Scientist: The target is molybdenum cofactor biosynthesis protein B from Devosiaceae, and the site spans strands, a helix and nearby loops.

Target sequence: MFKSERDDKKPFVPLSFFVIAVSDTRTLETDTSGALLKEMIEADGHHVFDRTVVPDVVHQLRARVQGVAADTHIDVIITTGGTGFTGRDVTPEAIEPLFDKRMDGFSVLFHQLSAQNIGTSTIQSRATAGLIGKTFVFCLPGSKGAVRDAWTGILRHQFDYRTKPCNFVEIMPRLQEHLQRLEVEQ

Starting minibinder, 68 residues: GMTRQEELARQMREFFEEEGAIEVLASEDDEEGMKALFEVIDRFREREKLHYLSDDTFLEIARRARRQ

Predicted structure:
Amino acid sequence: MFKSERDDKKPFVPLSFFVIAVSDTRTLETDTSGALLKEMIEADGHHVFDRTVVPDVVHQLRARVQGVAADTHIDVIITTGGTGFTGRDVTPEAIEPLFDKRMDGFSVLFHQLSAQNIGTSTIQSRATAGLIGKTFVFCLPGSKGAVRDAWTGILRHQFDYRTKPCNFVEIMPRLQEHLQRLEVEQ
Amino acid sequence: GMTRQEELARQMREFFEEEGAIEVLASEDDEEGMKALFEVIDRFREREKLHYLSDDTFLEIARRARRQ
């Protein structure tokens, strides 16, 4: 676990999450990794606005993520599954081309943490993350262990406004500040 | 302010009223009722460009819309 310090003088700011399991065979009922992820997110005080299952098909996954990312009420997308090296593992190919900014540091930290639990097996997954417009996107391996590692070790801290020295919540208002236009005031 | 789910529920109720289908909004317990409900929901889903949301989410929104 990485050490994280908190500024208890700041409020907790709940965020809205969308969870996507990438699987040809799972349903919401059998997707135990997505269920665990939802449970952990909600236990920390955030909201999972929706949770769904999408097939291992590039154009379907890409379209889903694009649609969700366009919704200004959804702050974070987390996908589970499809990050391996088999022919059916397509999540990075579907989603990485959509990134405005790639978050290489997430992949580095995820694999450092994952290696502590599964050793060299960590290289068999292509965990990745980035920004699409104003939406943070994290693509995780499909196992419950990977989901727990990502949330408890990294993401719960970075999506907590109280985390020091930096957190993603504090920069969310500025993600597209370079695109803003002056508006006629009423 | 109004939550995202409350806003969608208000919009959905208005849509069902426009479609003359407000009584369908209360249909919940059998296959024919559920089918009728989702025929209207799918038109709402298309109009509002909400294809990315799950059926379970629309059922929750419909329940909220009944109360408004």
């Amino acid at each position: 676990m990485f050490k994280s310090e908190r500024d208890d003088k700041k409020p907790f700011v709940p965020l809205s999450f969308f969870v996507i399991a990438v699987s040809d065979t799972r349903t919401l009922e059998t997707d135990t990794s997505g269920a665990l992820l939802k449970e952990m997110i909600e236990a920390d005080g955030h909201h999972v606005f929706d949770r769904t299952v999408v097939p291992d098909v590039v154009h379907q996954l890409r379209a889903r993520v694009q649609g969700v990312a366009a919704d200004t009420h959804i702050d974070v997308i987390i996908t589970t599954g499809g990050t391996g090296f088999t022919g059916r593992d397509v999540t990075p190919e579907a989603i990485e081309p959509l990134f405005d900014k790639r978050m290489d540091g997430f992949s580095v930290l995820f694999h450092q943490l994952s290696a502590q639990n599964i050793g060299t097996s960590t290289i068999q997954s292509r965990a990745t993350a980035g920004l699409i417009g104003k939406t943070f996107v994290f693509c995780l391996p499909g196992s419950k262990g990977a989901v727990r590692d990502a949330w408890t070790g990294i993401l719960r801290h970075q999506f907590d406004y109280r985390t020091k020295p930096c957190n993603f919540v504090e920069i969310m208002p500025r993600l597209q500040e370079h695109l803003q236009r002056l508006e006629v005031e009423q | 302010g109004m939550t995202r789910q409350e806003e969608l529920a208000r919009q959905m109720r208005e849509f069902f009223e426009e479609e003359g289908a407000i009584e369908v909004l209360a249909s919940e317990d059998d296959e024919e009722g559920m089918k009728a409900l989702f025929e209207v929901i799918d038109r709402f889903r298309e109009r509002e460009k909400l294809h990315y949301l799950s059926d379970d989410t629309f059922l929750e929104i419909a329940r909220r819309a009944r109360r408004q």

How do they meet?

Colleague: All the structures and outcomes here are computed predictions rather than measurements. The binder's Arg4, Gln5 and Leu53 gather around target Phe49, with Arg4 also hydrogen-bonding to target His73 and forming a salt bridge with Asp71. Binder Tyr52 lies against the target's Gly67, Val68 and Asp71, hydrogen-bonding to the last. Binder Ser54 and Thr57 hydrogen-bond to target Asp50.

Scientist: What does R4H do, in the binder's first helix?

Colleague: It is predicted to be harmless, leaving things about level. Histidine keeps the contacts with target Phe49 and His73 but loses the salt bridge, which suggests that charge pair is dispensable. The starting design remains the current lead.

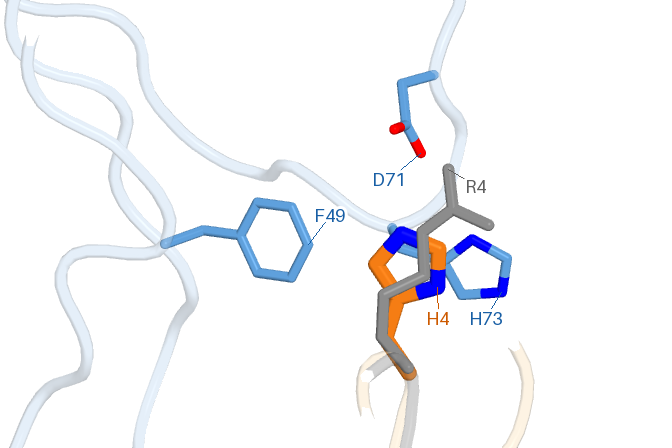
R4H beside target Phe49, Asp71 and His73, with the old side chain gray, the new one orange and target residues blue. Each close-up shows one of several predicted models, with close polar atoms joined by dashes; some don't hold up in repeat predictions, and the text doesn't count them.

Scientist: And R4H together with Q5K, S27A and L53I?

Colleague: That combination is predicted to be helpful and becomes the current lead. Binder Lys5 adds a hydrogen bond to the backbone of target Phe49, while His4, Ile53 and now Leu8 rest against that residue. Binder Tyr52 also reaches target Phe18, and Thr57 settles against target Asp50. His4 makes no hydrogen bond, and Ala27 has no lasting contact. Fuller packing may explain the gain, but no single substitution can be credited.

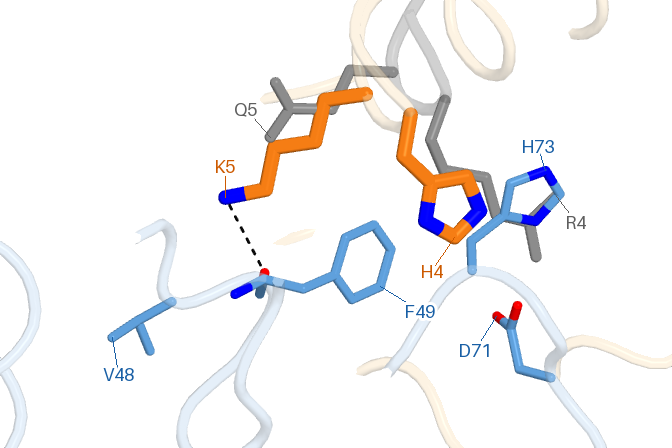
R4H and Q5K with target Val48, Phe49, Asp71 and His73.

Scientist: How about K5I, Y52F, I53L and S54N?

Colleague: This mutant is predicted to be harmful. The binder shifts to another pose, with its Phe52 against target Gln124 and its Asn54 bonded to target Asp89, while Ile5 and Leu53 lose touch. Removing the tyrosine and serine hydroxyls may undermine the original arrangement.

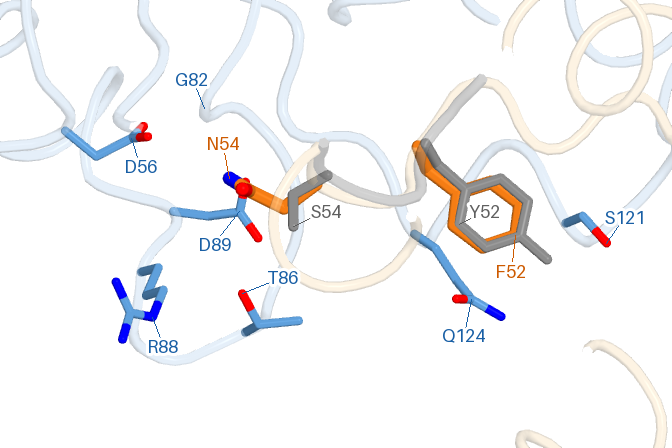
Y52F and S54N, with the old binder overlaid on the new pose, near target residues including Asp89 and Gln124.

Scientist: What about I22V, in the second helix?

Colleague: It is predicted to be helpful, and the current lead now carries it. Valine is one carbon smaller, but neither side chain has a consistent contact with the target, so the contacts don't explain the gain.

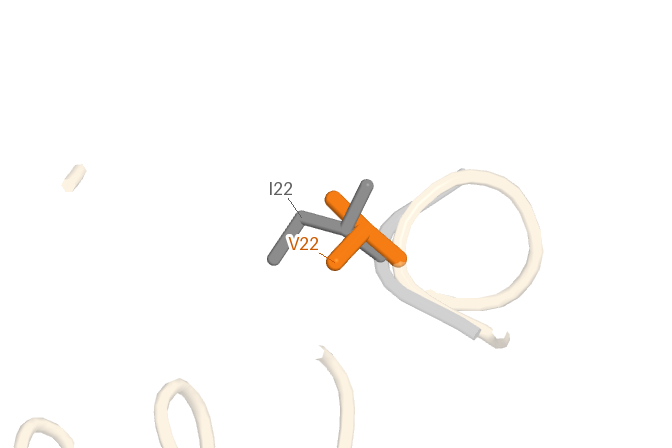
I22V, with no target residue near enough to draw.

Scientist: And D30T, in a loop?

Colleague: That one is predicted to be harmful, so the binder keeps Asp30. The substitution removes a negative charge, but neither residue engages the target, and the cause is unclear.

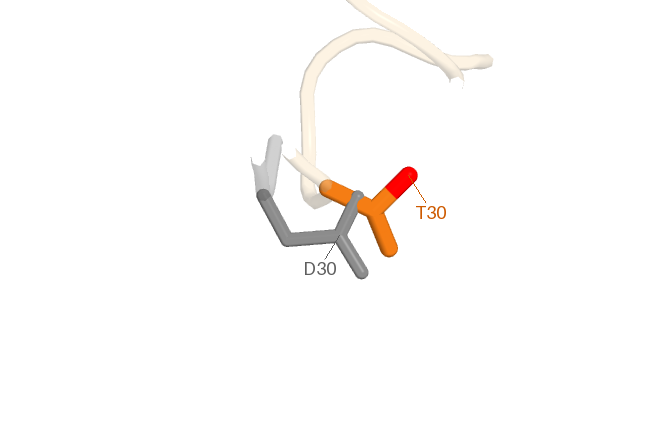
D30T, with no target residue within drawing range.

Scientist: Suppose K5Q, E7Q, I53E and T57R come together?

Colleague: They are predicted to be very harmful, and the binder has no reliable placement. In the current lead, Lys5, Ile53 and Thr57 all touch target Phe49, while Glu7 has no partner. Replacing hydrophobic Ile53 with a carboxylate near that ring and target Asp50 is plausibly costly, though its effect isn't isolated.

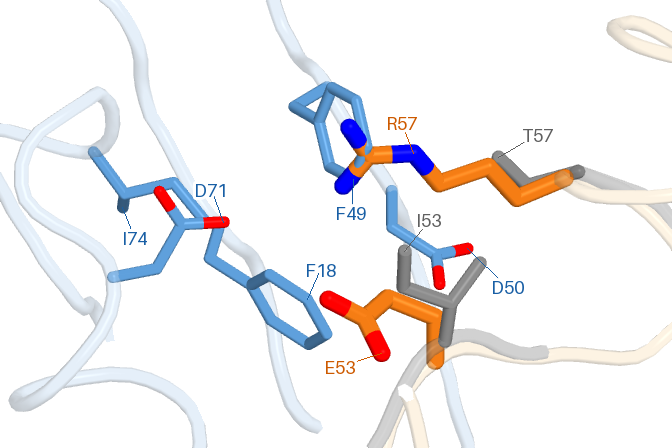
T57R and I53E overlaid on the earlier pose, with target Phe18, Phe49, Asp50, Asp71 and Ile74.

Scientist: What happens with H4S, K5R, L8G and T57M?

Colleague: This set is also predicted to be strongly harmful, with no convincing complex. All four original residues touch target Phe49. Serine and glycine offer less surface to cover it, glycine can loosen a helix, and methionine lacks threonine's hydroxyl for bonding to target Asp50. Any of these could contribute.

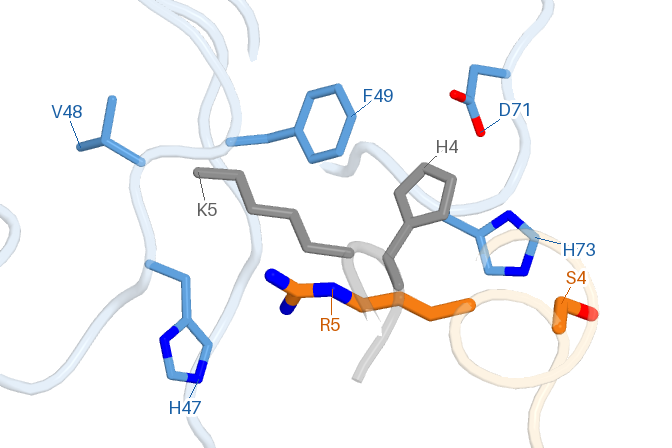
H4S and K5R overlaid on the earlier pose, with target His47, Val48, Phe49, Asp71 and His73.

Scientist: And I53F alone?

Colleague: It is predicted to be severely harmful. Isoleucine in this binder loop sits against target Phe49, whereas phenylalanine leaves no dependable pose. Since leucine also makes that contact in the starting design, the space seems to suit a branched aliphatic side chain better than a bulky, rigid ring.

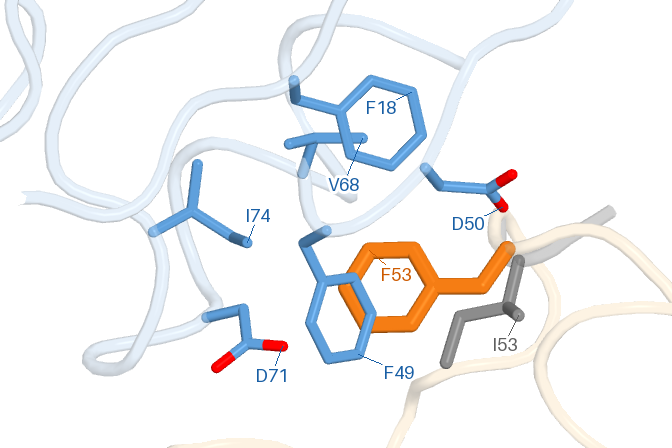
I53F among target Phe18, Phe49, Asp50, Val68, Asp71 and Ile74.

Scientist: How does the mutant with K5D, L8W, Y52D and I53V fare?

Colleague: Those substitutions are predicted to be very harmful, and no clear docking emerges. Aspartate can't replace the ring of binder Tyr52 against target Phe18, Gly67 and Val68, and it may repel Asp71. The other three changes all reshape the surface around target Phe49, so the blame can't be divided.

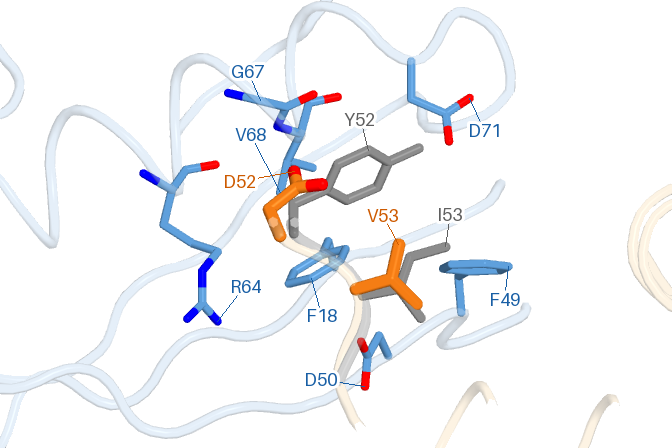
Y52D and I53V overlaid on the earlier pose, near target residues including Phe18, Phe49, Val68 and Asp71.

Scientist: What of H4Q, Y52M, I53M and S54D?

Colleague: Together they are predicted to be highly harmful, leaving the binder's position uncertain. Methionine lacks the hydroxyl that binder Tyr52 offers target Asp71. At binder position 54, a hydrogen-bond donor becomes a negative charge beside target Asp50, which probably adds repulsion.

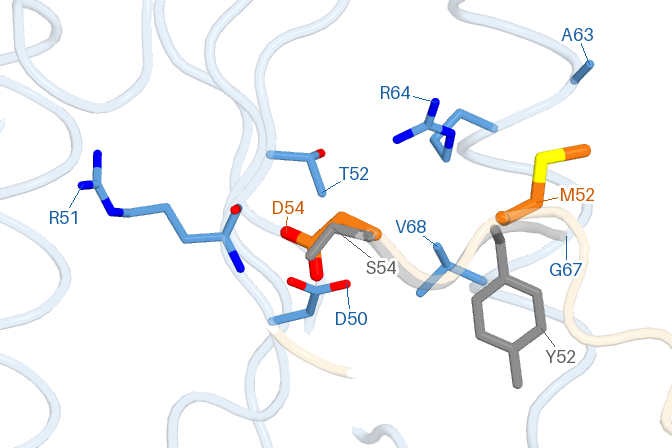
Y52M and S54D overlaid on the earlier pose, near target residues including Asp50, Arg64, Gly67 and Val68.

Scientist: And G1S, D42Q, H51D and F58M?

Colleague: This group is predicted to be helpful, and all four join the current lead. None of these positions holds a target contact before or after. Binder His4 now hydrogen-bonds to target Asp71, so an indirect adjustment is possible, but the contacts don't reveal which substitution matters.

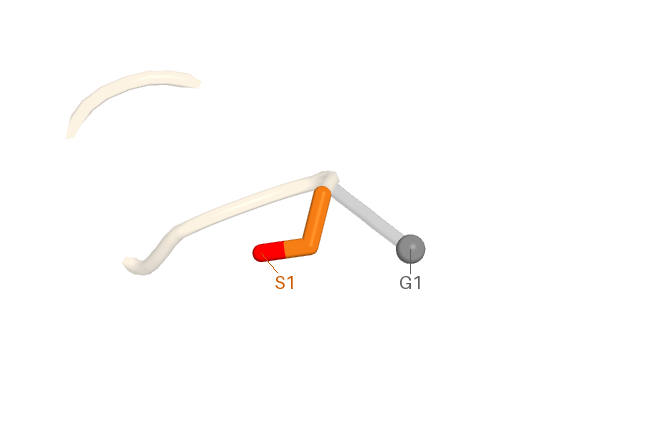
G1S, with no target residue close enough to show.

Scientist: What do H4R, K5Q, I41L and T57R do to that lead?

Colleague: They are predicted to be very harmful, despite several new contacts. Binder Arg4 regains the salt bridge to target Asp71, Glu7 bonds to target His73, and Arg57 bonds to the backbone of target Phe49. However, binder position 5 loses its own bond to that backbone and only grazes the residue, and position 57 loses its bond to target Asp50. Leu41 stays out of contact. The losses may outweigh the gains.

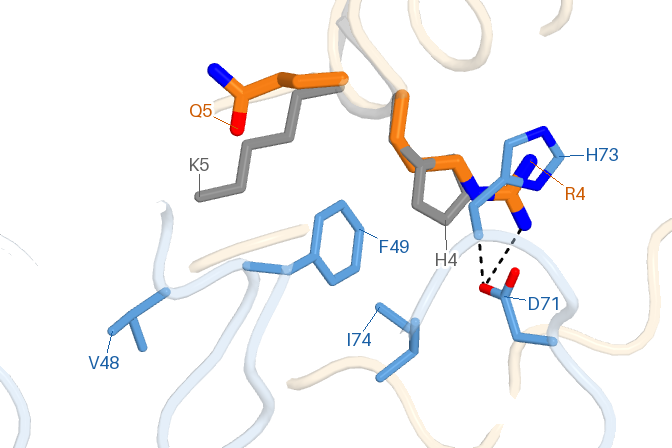
H4R and K5Q with target Val48, Phe49, Asp71, His73 and Ile74.

Scientist: What about H4N by itself?

Colleague: It is predicted to be harmful. Asparagine still touches target Phe49 and His73, but it hydrogen-bonds to His73 instead of Asp71. Histidine's ring or its choice of partner may fit better here.

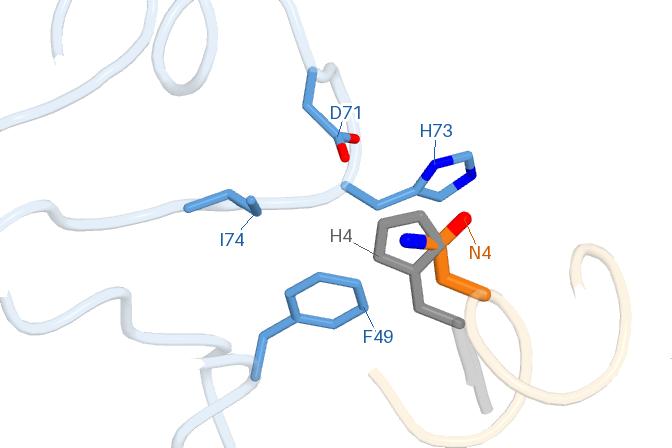
H4N with target Phe49, Asp71, His73 and Ile74.

Scientist: And H4N combined with K5N, L8I and S54W?

Colleague: That mutant is predicted to be strongly harmful. The binder docks differently, its positions 4, 5 and 8 come away from the target, and Trp54 meets target Gly84. Tryptophan may be too large for the spot where serine bonds to target Asp50, although the helix changes could also drive the move.

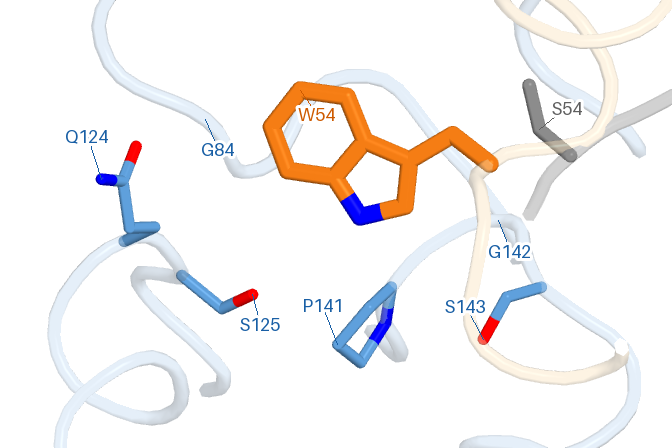
S54W, with the old binder overlaid on the new pose, near target residues including Gly84, Gln124 and Pro141.

Scientist: How does D56Y do, in the fourth helix?

Colleague: The substitution is predicted to be harmful. Binder Asp56 just brushes target Leu28, and tyrosine finds no stable partner. So faint a contact hardly explains the result.

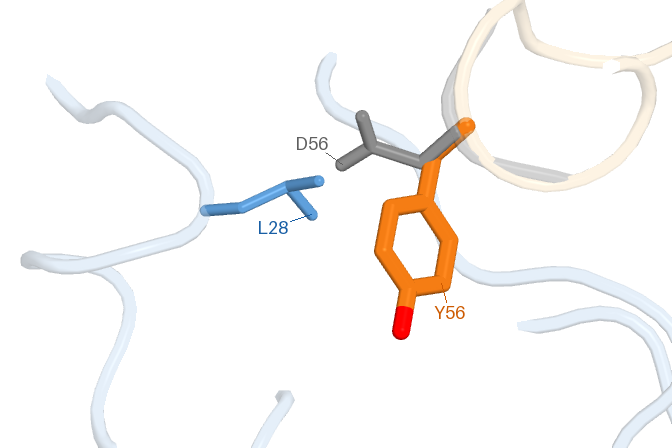
D56Y near target Leu28.

Scientist: What about H4I, K5I, S54K and D56M?

Colleague: These are predicted to be severely harmful, with no trustworthy pose. Isoleucine side chains can't supply the hydrogen bonds to target Asp71 and the Phe49 backbone. Lysine complements target Asp50 in charge, but may be too long to reproduce serine's close bonding.

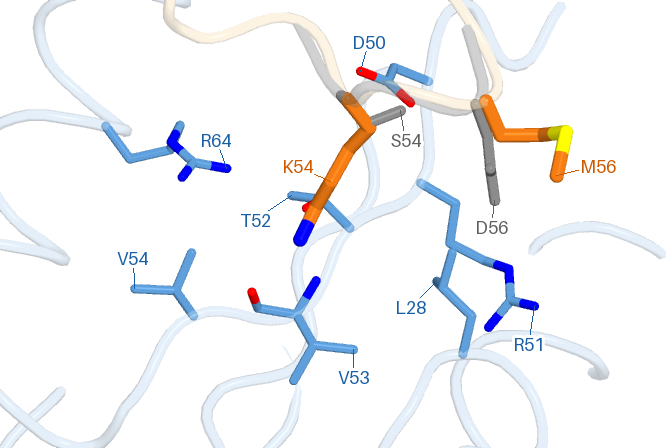
S54K and D56M overlaid on the earlier pose, near target residues including Leu28, Asp50, Thr52 and Arg64.

Scientist: And H4S, Y52F, S54A and T57I?

Colleague: They are predicted to be very harmful, and the complex is left unresolved. Binder positions 52, 54 and 57 keep roughly their shapes but lose the hydroxyls facing target Asp71 and Asp50. That suggests those hydrogen bonds matter collectively, though shrinking binder His4 may contribute too.

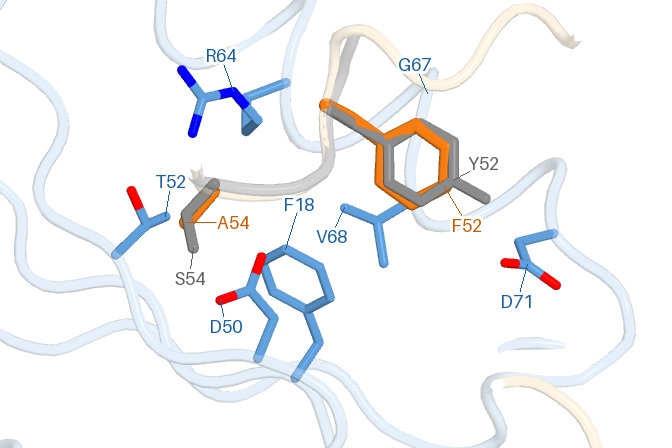
Y52F and S54A overlaid on the earlier pose, near target residues including Phe18, Asp50, Val68 and Asp71.

Scientist: What does H4L do alone?

Colleague: It is predicted to be highly harmful. Leucine preserves the packing against target Phe49 and His73 but cannot hydrogen-bond to Asp71. Arginine is comparable to histidine in the starting design, and asparagine costs less than leucine, so this position seems to need a polar interaction as well as packing.

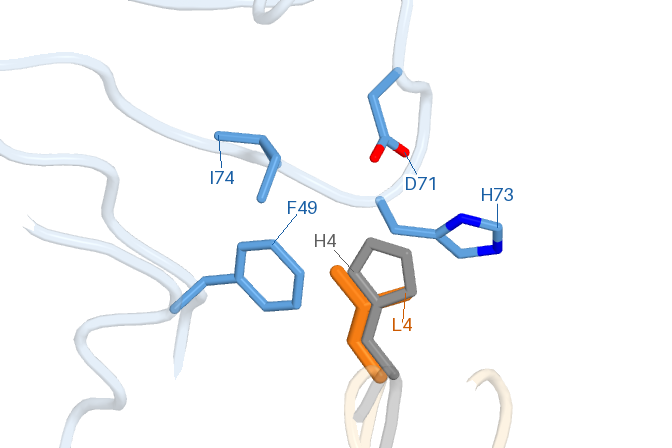
H4L with target Phe49, Asp71, His73 and Ile74.

Scientist: Which design comes out best overall?

Colleague: The current lead, carrying G1S, R4H, Q5K, I22V, S27A, D42Q, H51D, L53I and F58M. It is predicted to be far better than the start, with a confidently modelled interface.

Its sequence: SMTHKEELARQMREFFEEEGAVEVLAAEDDEEGMKALFEVIQRFREREKLDYISDDTMLEIARRARRQ

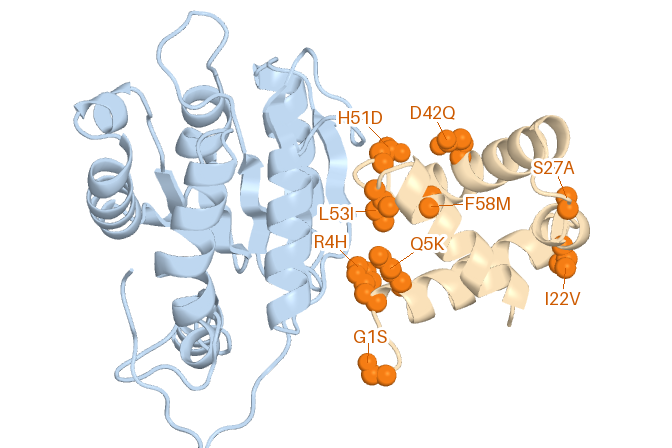
The final complex, with the target pale blue, the binder pale orange and side chains that differ from the start as orange spheres.

Scientist: So what does this target want from a binder?

Colleague: The predictions favor surrounding target Phe49 while offering hydrogen bonds to target Asp50 and Asp71. On the binder's first helix, that means histidine at 4 for packing and polar contact, lysine at 5 to reach the target backbone, and leucine at 8 for hydrophobic cover. Further along, they favor tyrosine at 52 against the target helix, a branched aliphatic residue such as isoleucine at 53, and small hydroxyl-bearing residues at 54 and 57.

Single substitutions argue against phenylalanine at 53, leucine or asparagine at 4, threonine at 30 and tyrosine at 56. Combined mutants give less specific warnings against stripping the hydroxyls, crowding position 54 or putting acids at 52 through 54. Positions outside the interface also shift the predictions, in ways their contacts don't explain.